# Reading a nanobody interface on Enhancer of yellow 2

The target is the Entamoeba transcription factor Enhancer of yellow 2: MTTNLETNQVEYFVQNPASEAIVMKSYTKLSECGWRQYMIGKIGEDLRTLTESGVHPERLTEQKLEEIVQKHLDDFPPEIMNELMSDIIGFYEKA

The starting nanobody, numbered sequentially along its chain: EVQLVESGGGTVQPGGSLRLSCEVSGTGFLILGMGWDRQAPGKQRELVATITNGGITNYADSVKGRFAISRDKDKNTVYLEMNNLKPEDTAVYYCDVLSYSLRRGAEVNSWGQGTQVTVSS

The two are predicted to dock like this:
């Protein structure tokens, strides 16, 4: 039985086995170049600063966490970005 | 949800110039990068130019030296300056945003209507 994919194209991408390979390739490259550890460190510094100012981590909204992460994305590796964009655009074109 | 509005297309003669704009809005996502792709009649979509949040650009070989991508970080707006246009550049141009959300993961958003660029004598 086939899954109905009409309601959410993003959910179709995430559940498709071919998309898993795209995601795992990018994840592996981000880990190997040190990007993952870099981000963990930068986010951790910001969270400690908020905690020291009296903001409890349990009260952080999803939006606030996204703002914290977003400000450190300037250094996202451009080769990995280009490859991921190209792979995802190609995936959706064939669908 | 990511919202995209492309503008700036039109008809120009060979050698002409156009400047495309794309305004990105919405909440609940992180932007990893932006870019432009295009689809000419009878051809597959191709990534034309990309720009990182830090301003590092990349271009398809077919447009290097003629096109320039830039962005306004304050407005989440990306631009494509197209110079020395050729008939081969005739296509619908789409704005791309590589985004990430905690609920949905990574996605490229290219759902805009696109903007037509026509280069003809």
């Amino acid at each position: 039985m086939t899954t109905n994919l009409e309601t959410n194209q993003v959910e179709y991408f995430v559940q498709n086995p071919a998309s898993e390979a795209i995601v795992m390739k990018s994840y592996t490259k981000l880990s190997e170049c040190g990007w993952r550890q870099y981000m963990i460190g930068k986010i951790g510094e910001d969270l400690r600063t908020l905690t020291e100012s009296g903001v409890h981590p349990e009260r952080l909204t999803e939006q606030k966490l996204e703002e914290i992460v977003q400000k450190h994305l300037d250094d996202f590796p451009p080769e990995i970005m280009n490859e991921l964009m190209s792979d995802i655009i190609g995936f959706y074109e064939k669908a | 949800e990511v919202q995209l509005v492309e503008s700036g297309g039109g008809t120009v003669q060979p050698g002409g110039s156009l400047r495309l704009s794309c305004e990105v809005s919405g909440t609940g996502f992180l932007i990893l990068g932006m870019g432009w792709d295009r689809q000419a009649p009878g051809k597959q979509r191709e990534l034309v130019a990309t720009i990182t949040n830090g301003g590092i650009t990349n271009y398809a070989d077919s447009v290097k030296g003629r096109f320039a991508i830039s962005r306004d970080k304050d407005k989440n707006t990306v631009y494509l300056e197209m110079n020395n246009l050729k008939p081969e550049d005739t296509a619908v141009y789409y704005c791309d945003v590589l985004s990430y959300s905690l609920r949905r993961g990574a996605e490229v958003n290219s759902w805009g209507q696109g903007t037509q660029v026509t280069v003809s004598s």

All structures and binding effects here are computed, and experiments would be needed to confirm them.

## CDR1 and the neighboring loops

Binder Gly28 only grazes target Glu66. What does Gly28 to Lys do?

Prediction: The mutant is expected to reduce affinity sharply, so the starting design remains the incumbent, our best so far. No reliable pose emerges, despite the attractive charge pairing. The loop may need glycine's flexibility.

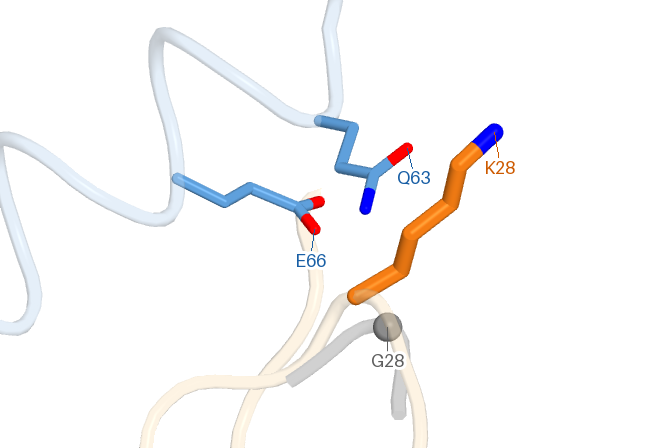
Gly28 to Lys near target Gln63 and Glu66, with the old side chain gray, the new orange and the target blue. Here and below, any dashes link polar atoms that lie close in one sampled model; the text counts only contacts that most of the models share.

Binder Phe29 brushes target Glu66 and Gln70, Leu32 rests on target Leu73 and Phe76, Gly54 shares a backbone hydrogen bond with target Asp74, and Leu102 meets target Glu62. What follows from Phe29 to Leu, Leu32 to Ile, Gly54 to Asp and Leu102 to Pro?

Prediction: This set comes out far behind, with no dependable pose. An added acid beside target Asp74 could be repelled, but no edit is isolated.

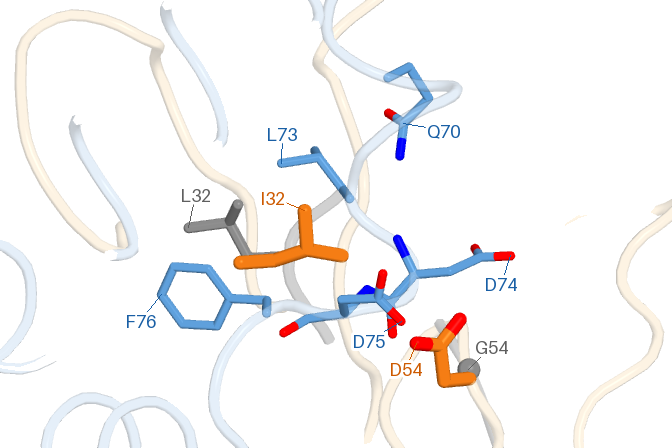
Leu32 to Ile and Gly54 to Asp, superimposed near target Leu73, Asp74 and Phe76.

Back at the faint contact with target Glu66, how does Gly28 to Pro fare?

Prediction: It is computed to be strongly unfavorable and cannot be placed reliably. Since lysine and proline both fall behind, glycine's small size or backbone freedom probably matters.

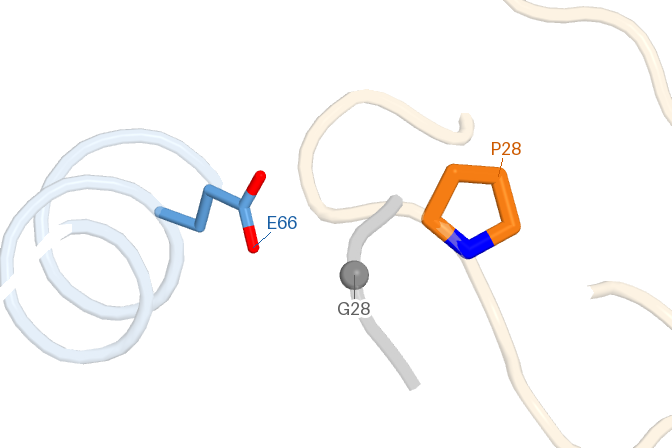
Gly28 to Pro, superimposed near target Glu66.

Binder Ile31 makes a backbone hydrogen bond to target Gln70, Gly33 skims target Met81 and Met85, Leu98 lies against both methionines and target Leu84, and Leu102 meets target Glu62. What about Ile31 to Lys, Gly33 to Ser, Leu98 to Met and Leu102 to Lys?

Prediction: The mutant badly underperforms in silico. Its pose is uncertain, leaving no contacts to explain why.

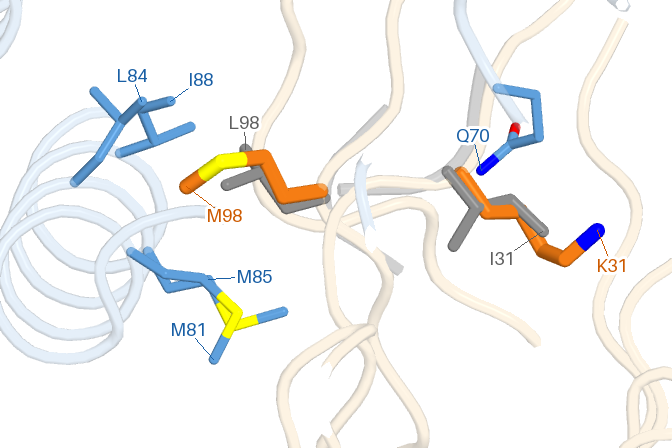
Leu98 to Met and Ile31 to Lys, superimposed near target Gln70, Met81, Leu84 and Met85.

## CDR3 and the target's N-terminal region

Binder Val108 sits against target Ile88. What happens with Val108 to Phe?

Prediction: The mutant comes out ahead and becomes the incumbent. Phe108 now contacts target Val10. Binder Asn53 gains a hydrogen bond to target Leu73's backbone, Arg104 a salt bridge to target Glu11, and Thr50 packing against target Asn82, while Gln44 leaves target Glu93. The larger ring may reseat CDR3 on a different nonpolar surface.

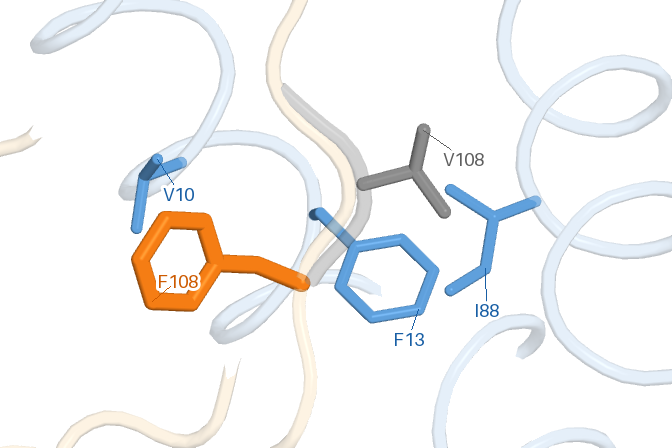
Val108 to Phe, superimposed near target Val10, Phe13 and Ile88.

Binder Ala106 scarcely reaches target Val14. How does Ala106 to Ile compare?

Prediction: It is predicted to bind worse. Ile106 packs against target Tyr27 and forms a backbone hydrogen bond to it. Some packing is gained elsewhere, but Asn53's hydrogen bond goes, as does the packing of Leu102 on target Glu66 and Arg104 on target Val10. Reaching Tyr27 may pull the binder out of position.

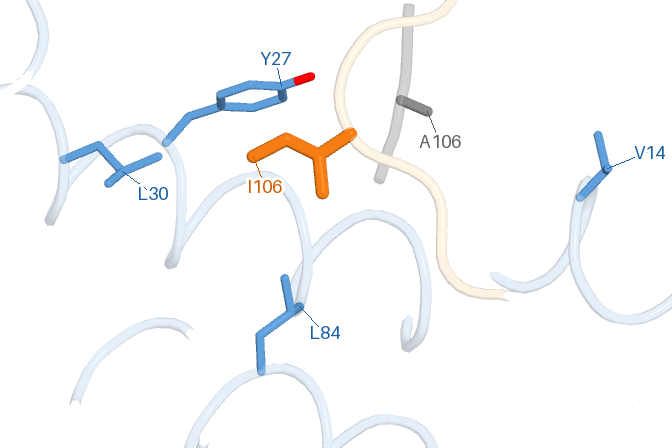
Ala106 to Ile near target Val14, Tyr27 and Leu84.

## The surface from target Leu73 to Met81

Binder Thr52 nestles against target Pro78 and Met81. What would Thr52 to Arg do?

Prediction: Expected affinity drops steeply, and no trustworthy pose appears. A long, charged side chain probably fits poorly on this nonpolar patch.

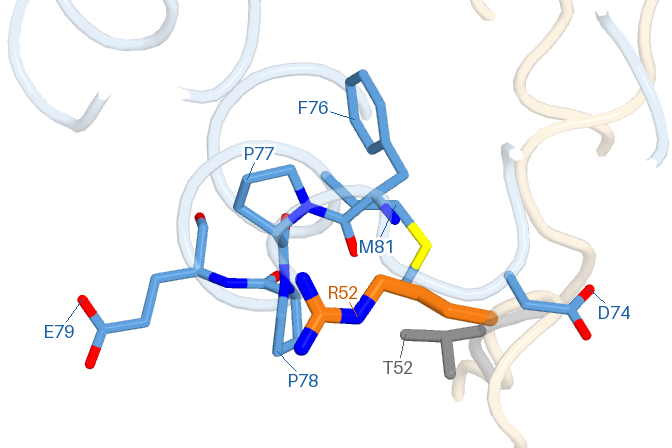
Thr52 to Arg, superimposed near target Pro78 and Met81.

Binder Leu32 contacts target Leu73 and Phe76. What comes of Leu32 to Trp?

Prediction: The mutant falls far behind, without a convincing pose. Both residues are hydrophobic, which suggests a problem of size or shape.

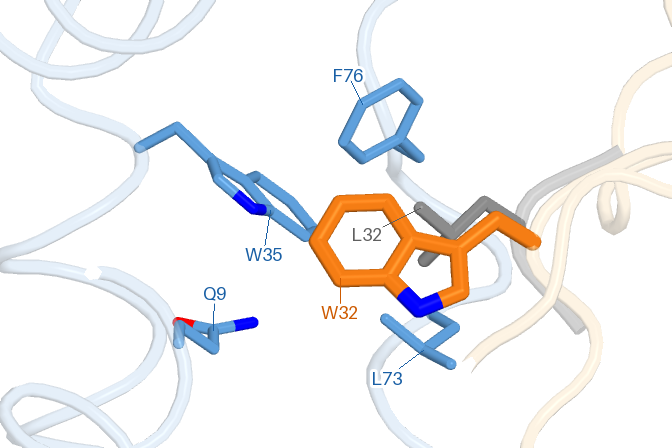
Leu32 to Trp near target Leu73 and Phe76.

Binder Ile31 bonds to target Gln70, Thr52 touches target Pro78 and Met81, Leu98 covers target Met81, Leu84 and Met85, and Phe108 meets target Val10. What if we combine Ile31 to Tyr, Thr52 to Arg, Leu98 to Lys and Phe108 to Thr?

Prediction: The combination is computed to be highly unfavorable, with its pose unresolved. Arg52 was damaging alone and could suffice, though Lys98 also brings charge to a hydrophobic surface.

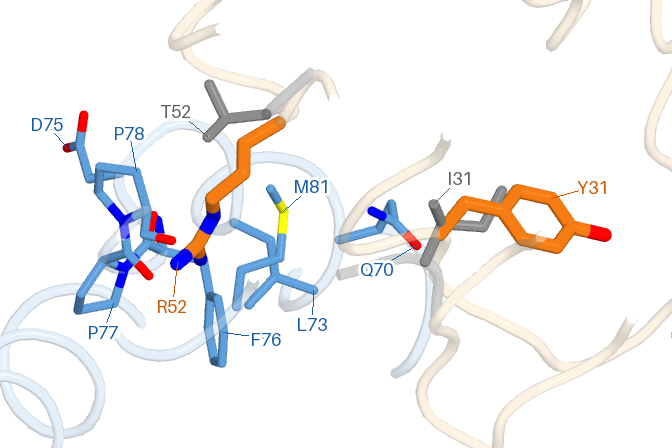
Thr52 to Arg and Ile31 to Tyr, superimposed near target Gln70, Pro78 and Met81.

## Around the target's C-terminal helix

Binder Asn109 leans on target Ile88. How does Asn109 to Leu turn out?

Prediction: It is predicted to bind far better, and Leu109 joins Phe108 in the incumbent. Leucine spans target Met85, Ile88 and Ile89, while Thr50 gains target Met85 and Leu102 gains target Leu65. A hydrocarbon likely covers this greasy helix face without the cost of burying a polar amide.

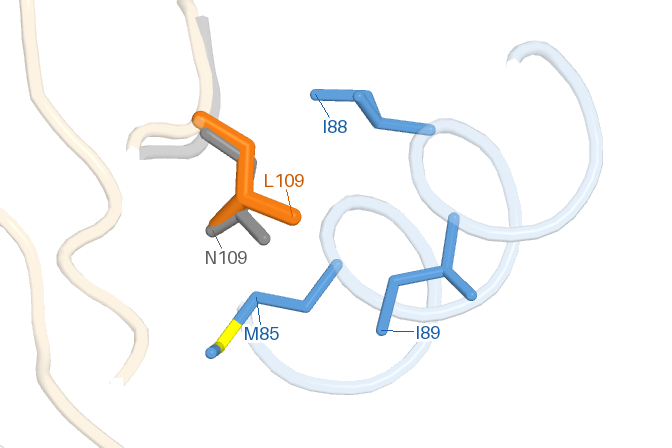
Asn109 to Leu near target Met85, Ile88 and Ile89.

Binder Ala106 now has no stable partner. What does Ala106 to Ile do in this setting?

Prediction: It underperforms by a wide margin in silico. Ile106 reaches target Val23, Tyr27 and Leu84, again with a backbone hydrogen bond to Tyr27. However, Asn53 loses its hydrogen bond, Leu98 its packing on target Met81, and Arg45 its packing on target Glu93. Local gains seem to cost the wider fit.

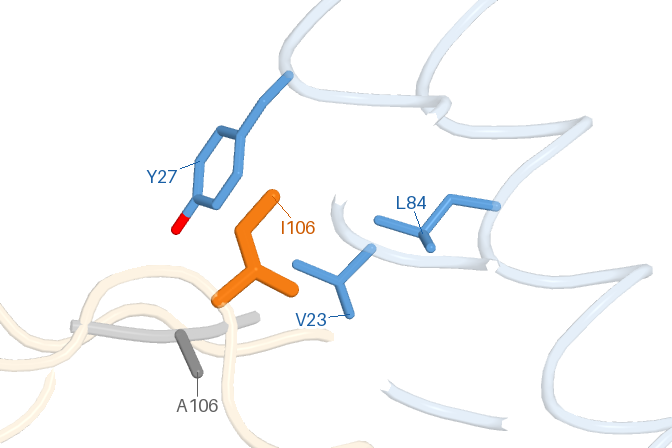
Ala106 to Ile near target Val23, Tyr27 and Leu84.

Binder Gly35 grazes target Met85, Asp96 skims target Met85 and Ile89, Leu102 contacts target Leu65 and Glu66, and Phe108 meets target Val10. What about Gly35 to Ala, Asp96 to Gln, Leu102 to Phe and Phe108 to Val?

Prediction: This mutant comes out far behind. Ala35 packs against target Met85 and Val108 keeps target Val10, but Phe102 drops target Leu65. Binder Leu47 and Thr50 lose target Met85, and Asp37 loses target Ile89. Poorer coverage of this helix may be responsible, though no single edit can be blamed.

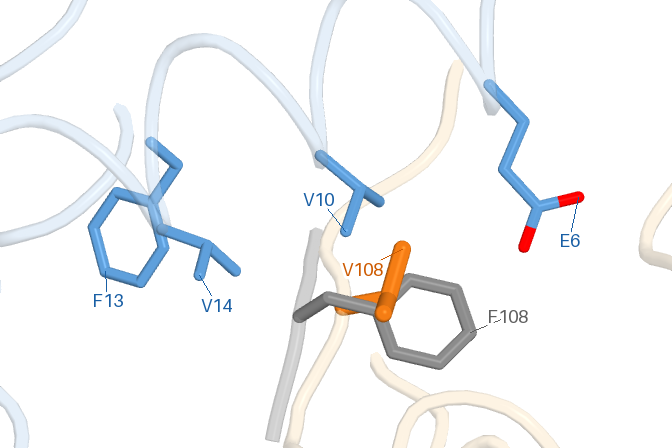
Phe108 to Val near target Val10, Phe13 and Val14.

Binder Leu32 still rests on target Leu73 and Phe76. With Leu109 present, how does Leu32 to Trp fare?

Prediction: It is again predicted to bind far worse. Trp32 keeps both partners and adds target Leu84, so the contacts do not explain the result. Its bulk may strain the fit.

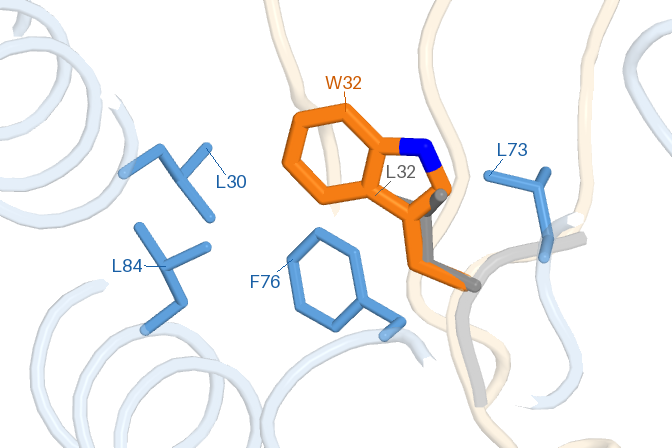
Leu32 to Trp near target Leu73, Phe76 and Leu84.

## Across CDR2 and CDR3

Binder Gly54 bonds to target Asp74's backbone, Ala106 lacks a steady partner, Glu107 lies on target Leu84, and Ser110 brushes target Gln9 and Val10. What follows from Gly54 to Ala, Ala106 to Ile, Glu107 to Val and Ser110 to Lys?

Prediction: Together they are expected to enhance affinity, and all enter the incumbent. Ala54 trades the hydrogen bond for packing on target Asp74. Ile106 meets target Val14, Val107 target Val23, and Lys110 target Val10. Removing an acid from nonpolar surroundings may help and may let Ile106 settle differently, but the credit belongs to the set.

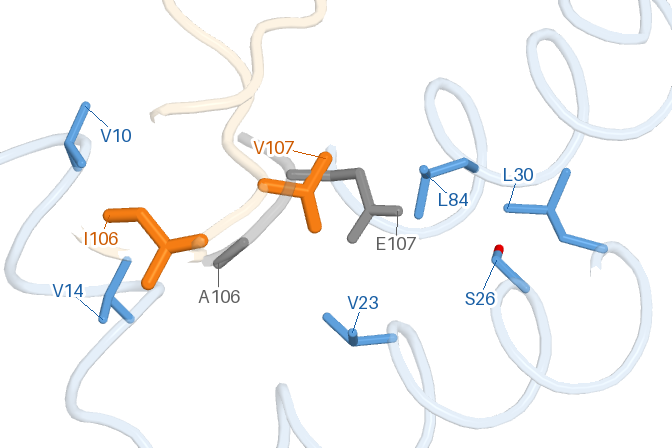
Glu107 to Val and Ala106 to Ile near target Val14, Val23 and Leu84.

Binder Ile51 makes only glancing contact with target Met81. What does Ile51 to Thr change?

Prediction: Computed binding is about the same, and the incumbent stays. Thr51 is just as marginal, which likely explains the tolerance.

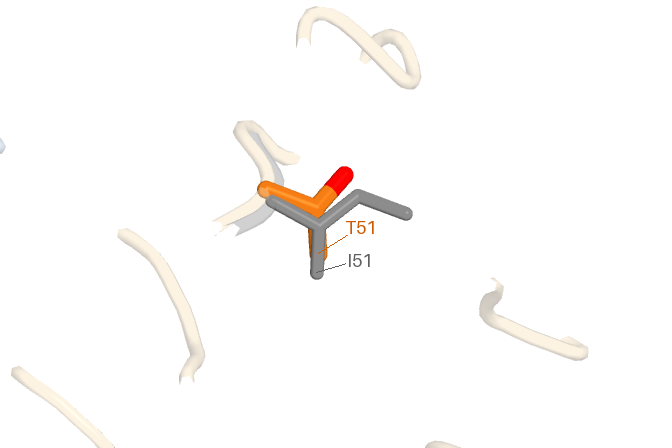
Ile51 to Thr, with no target residue close enough to draw.

Binder Ile56 rests on target Pro78. What about Ile56 to Trp?

Prediction: The mutant is roughly level in silico and is not kept. Trp56 finds no lasting partner, and Gln44 leaves target Glu93, suggesting that both lost contacts contribute little.

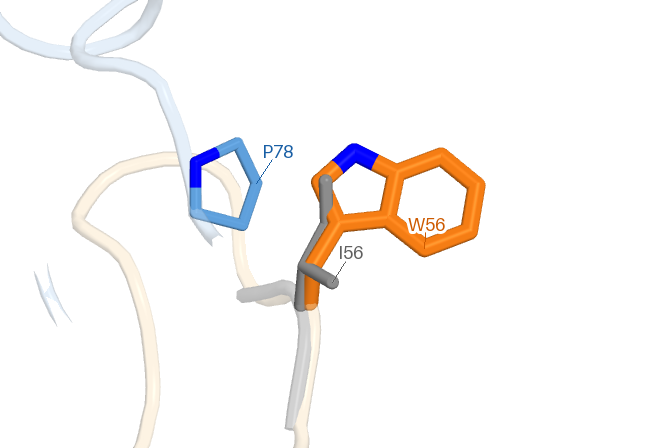
Ile56 to Trp near target Pro78.

Binder Ile31 bonds to target Gln70, Ala54 touches target Asp74, Phe108 meets target Val10, and Leu109 covers target Met85, Ile88 and Ile89. What happens with Ile31 to Tyr, Ala54 to Gly, Phe108 to Leu and Leu109 to Asn?

Prediction: The set is expected to reduce affinity greatly. Tyr31 keeps the backbone bond and Gly54 regains its own. Leu108 takes over Leu109's patch, while Asn109 only skims target Val10. Ile106 reaches target Tyr27, and Asn53's hydrogen bond disappears again. CDR3 appears to slip out of register, though the edits cannot be separated.

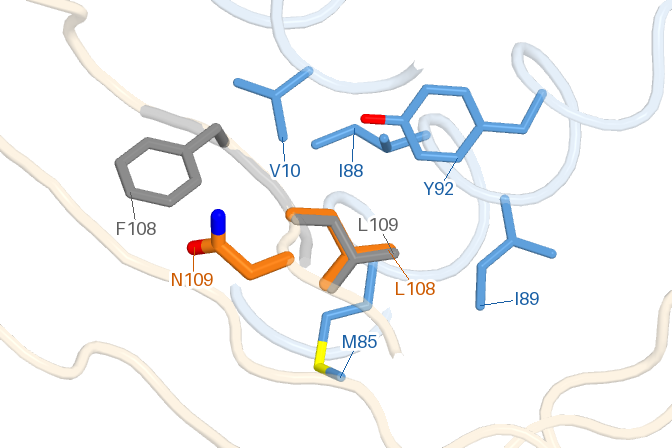
Phe108 to Leu and Leu109 to Asn near target Val10, Met85, Ile88 and Ile89.

## The whole interface

The best design carries Ala54, Ile106, Val107, Phe108, Leu109 and Lys110. It has a confidently modelled interface and is predicted to bind far better than the start.

Its sequence: EVQLVESGGGTVQPGGSLRLSCEVSGTGFLILGMGWDRQAPGKQRELVATITNAGITNYADSVKGRFAISRDKDKNTVYLEMNNLKPEDTAVYYCDVLSYSLRRGIVFLKWGQGTQVTVSS

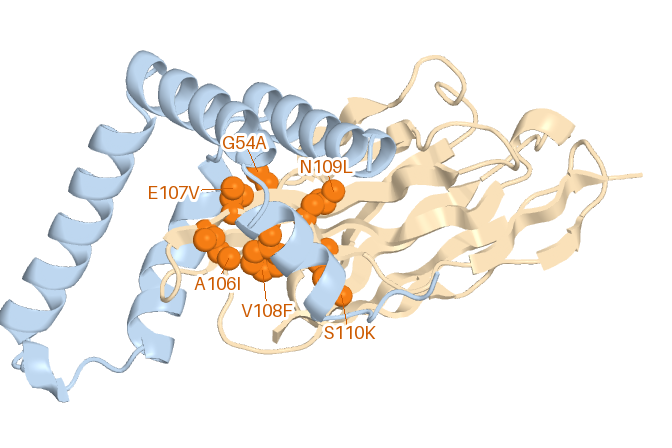
The final complex, with the target pale blue, the binder pale orange and the changed side chains as orange spheres.

The predictions favor hydrophobic coverage of target Met85, Ile88 and Ile89, most clearly by binder Leu109, with Leu98 alongside. They also favor Phe108 against target Val10. Nonpolar Ile106 and Val107 are supported only as a group with Ala54 and Lys110.

Elsewhere on the binder, they favor keeping flexible Gly28, medium-sized Leu32 against target Leu73 and Phe76, and compact Thr52 against target Pro78 and Met81. Positions 51 and 56 look more tolerant.

They disfavor lysine or proline at 28, tryptophan at 32, arginine at 52 and isoleucine introduced alone at 106. Whenever Ile106 reaches target Tyr27, Asn53's hydrogen bond to target Leu73 is lost and predicted binding falls, so a new contact is best judged by what happens to the rest of the interface.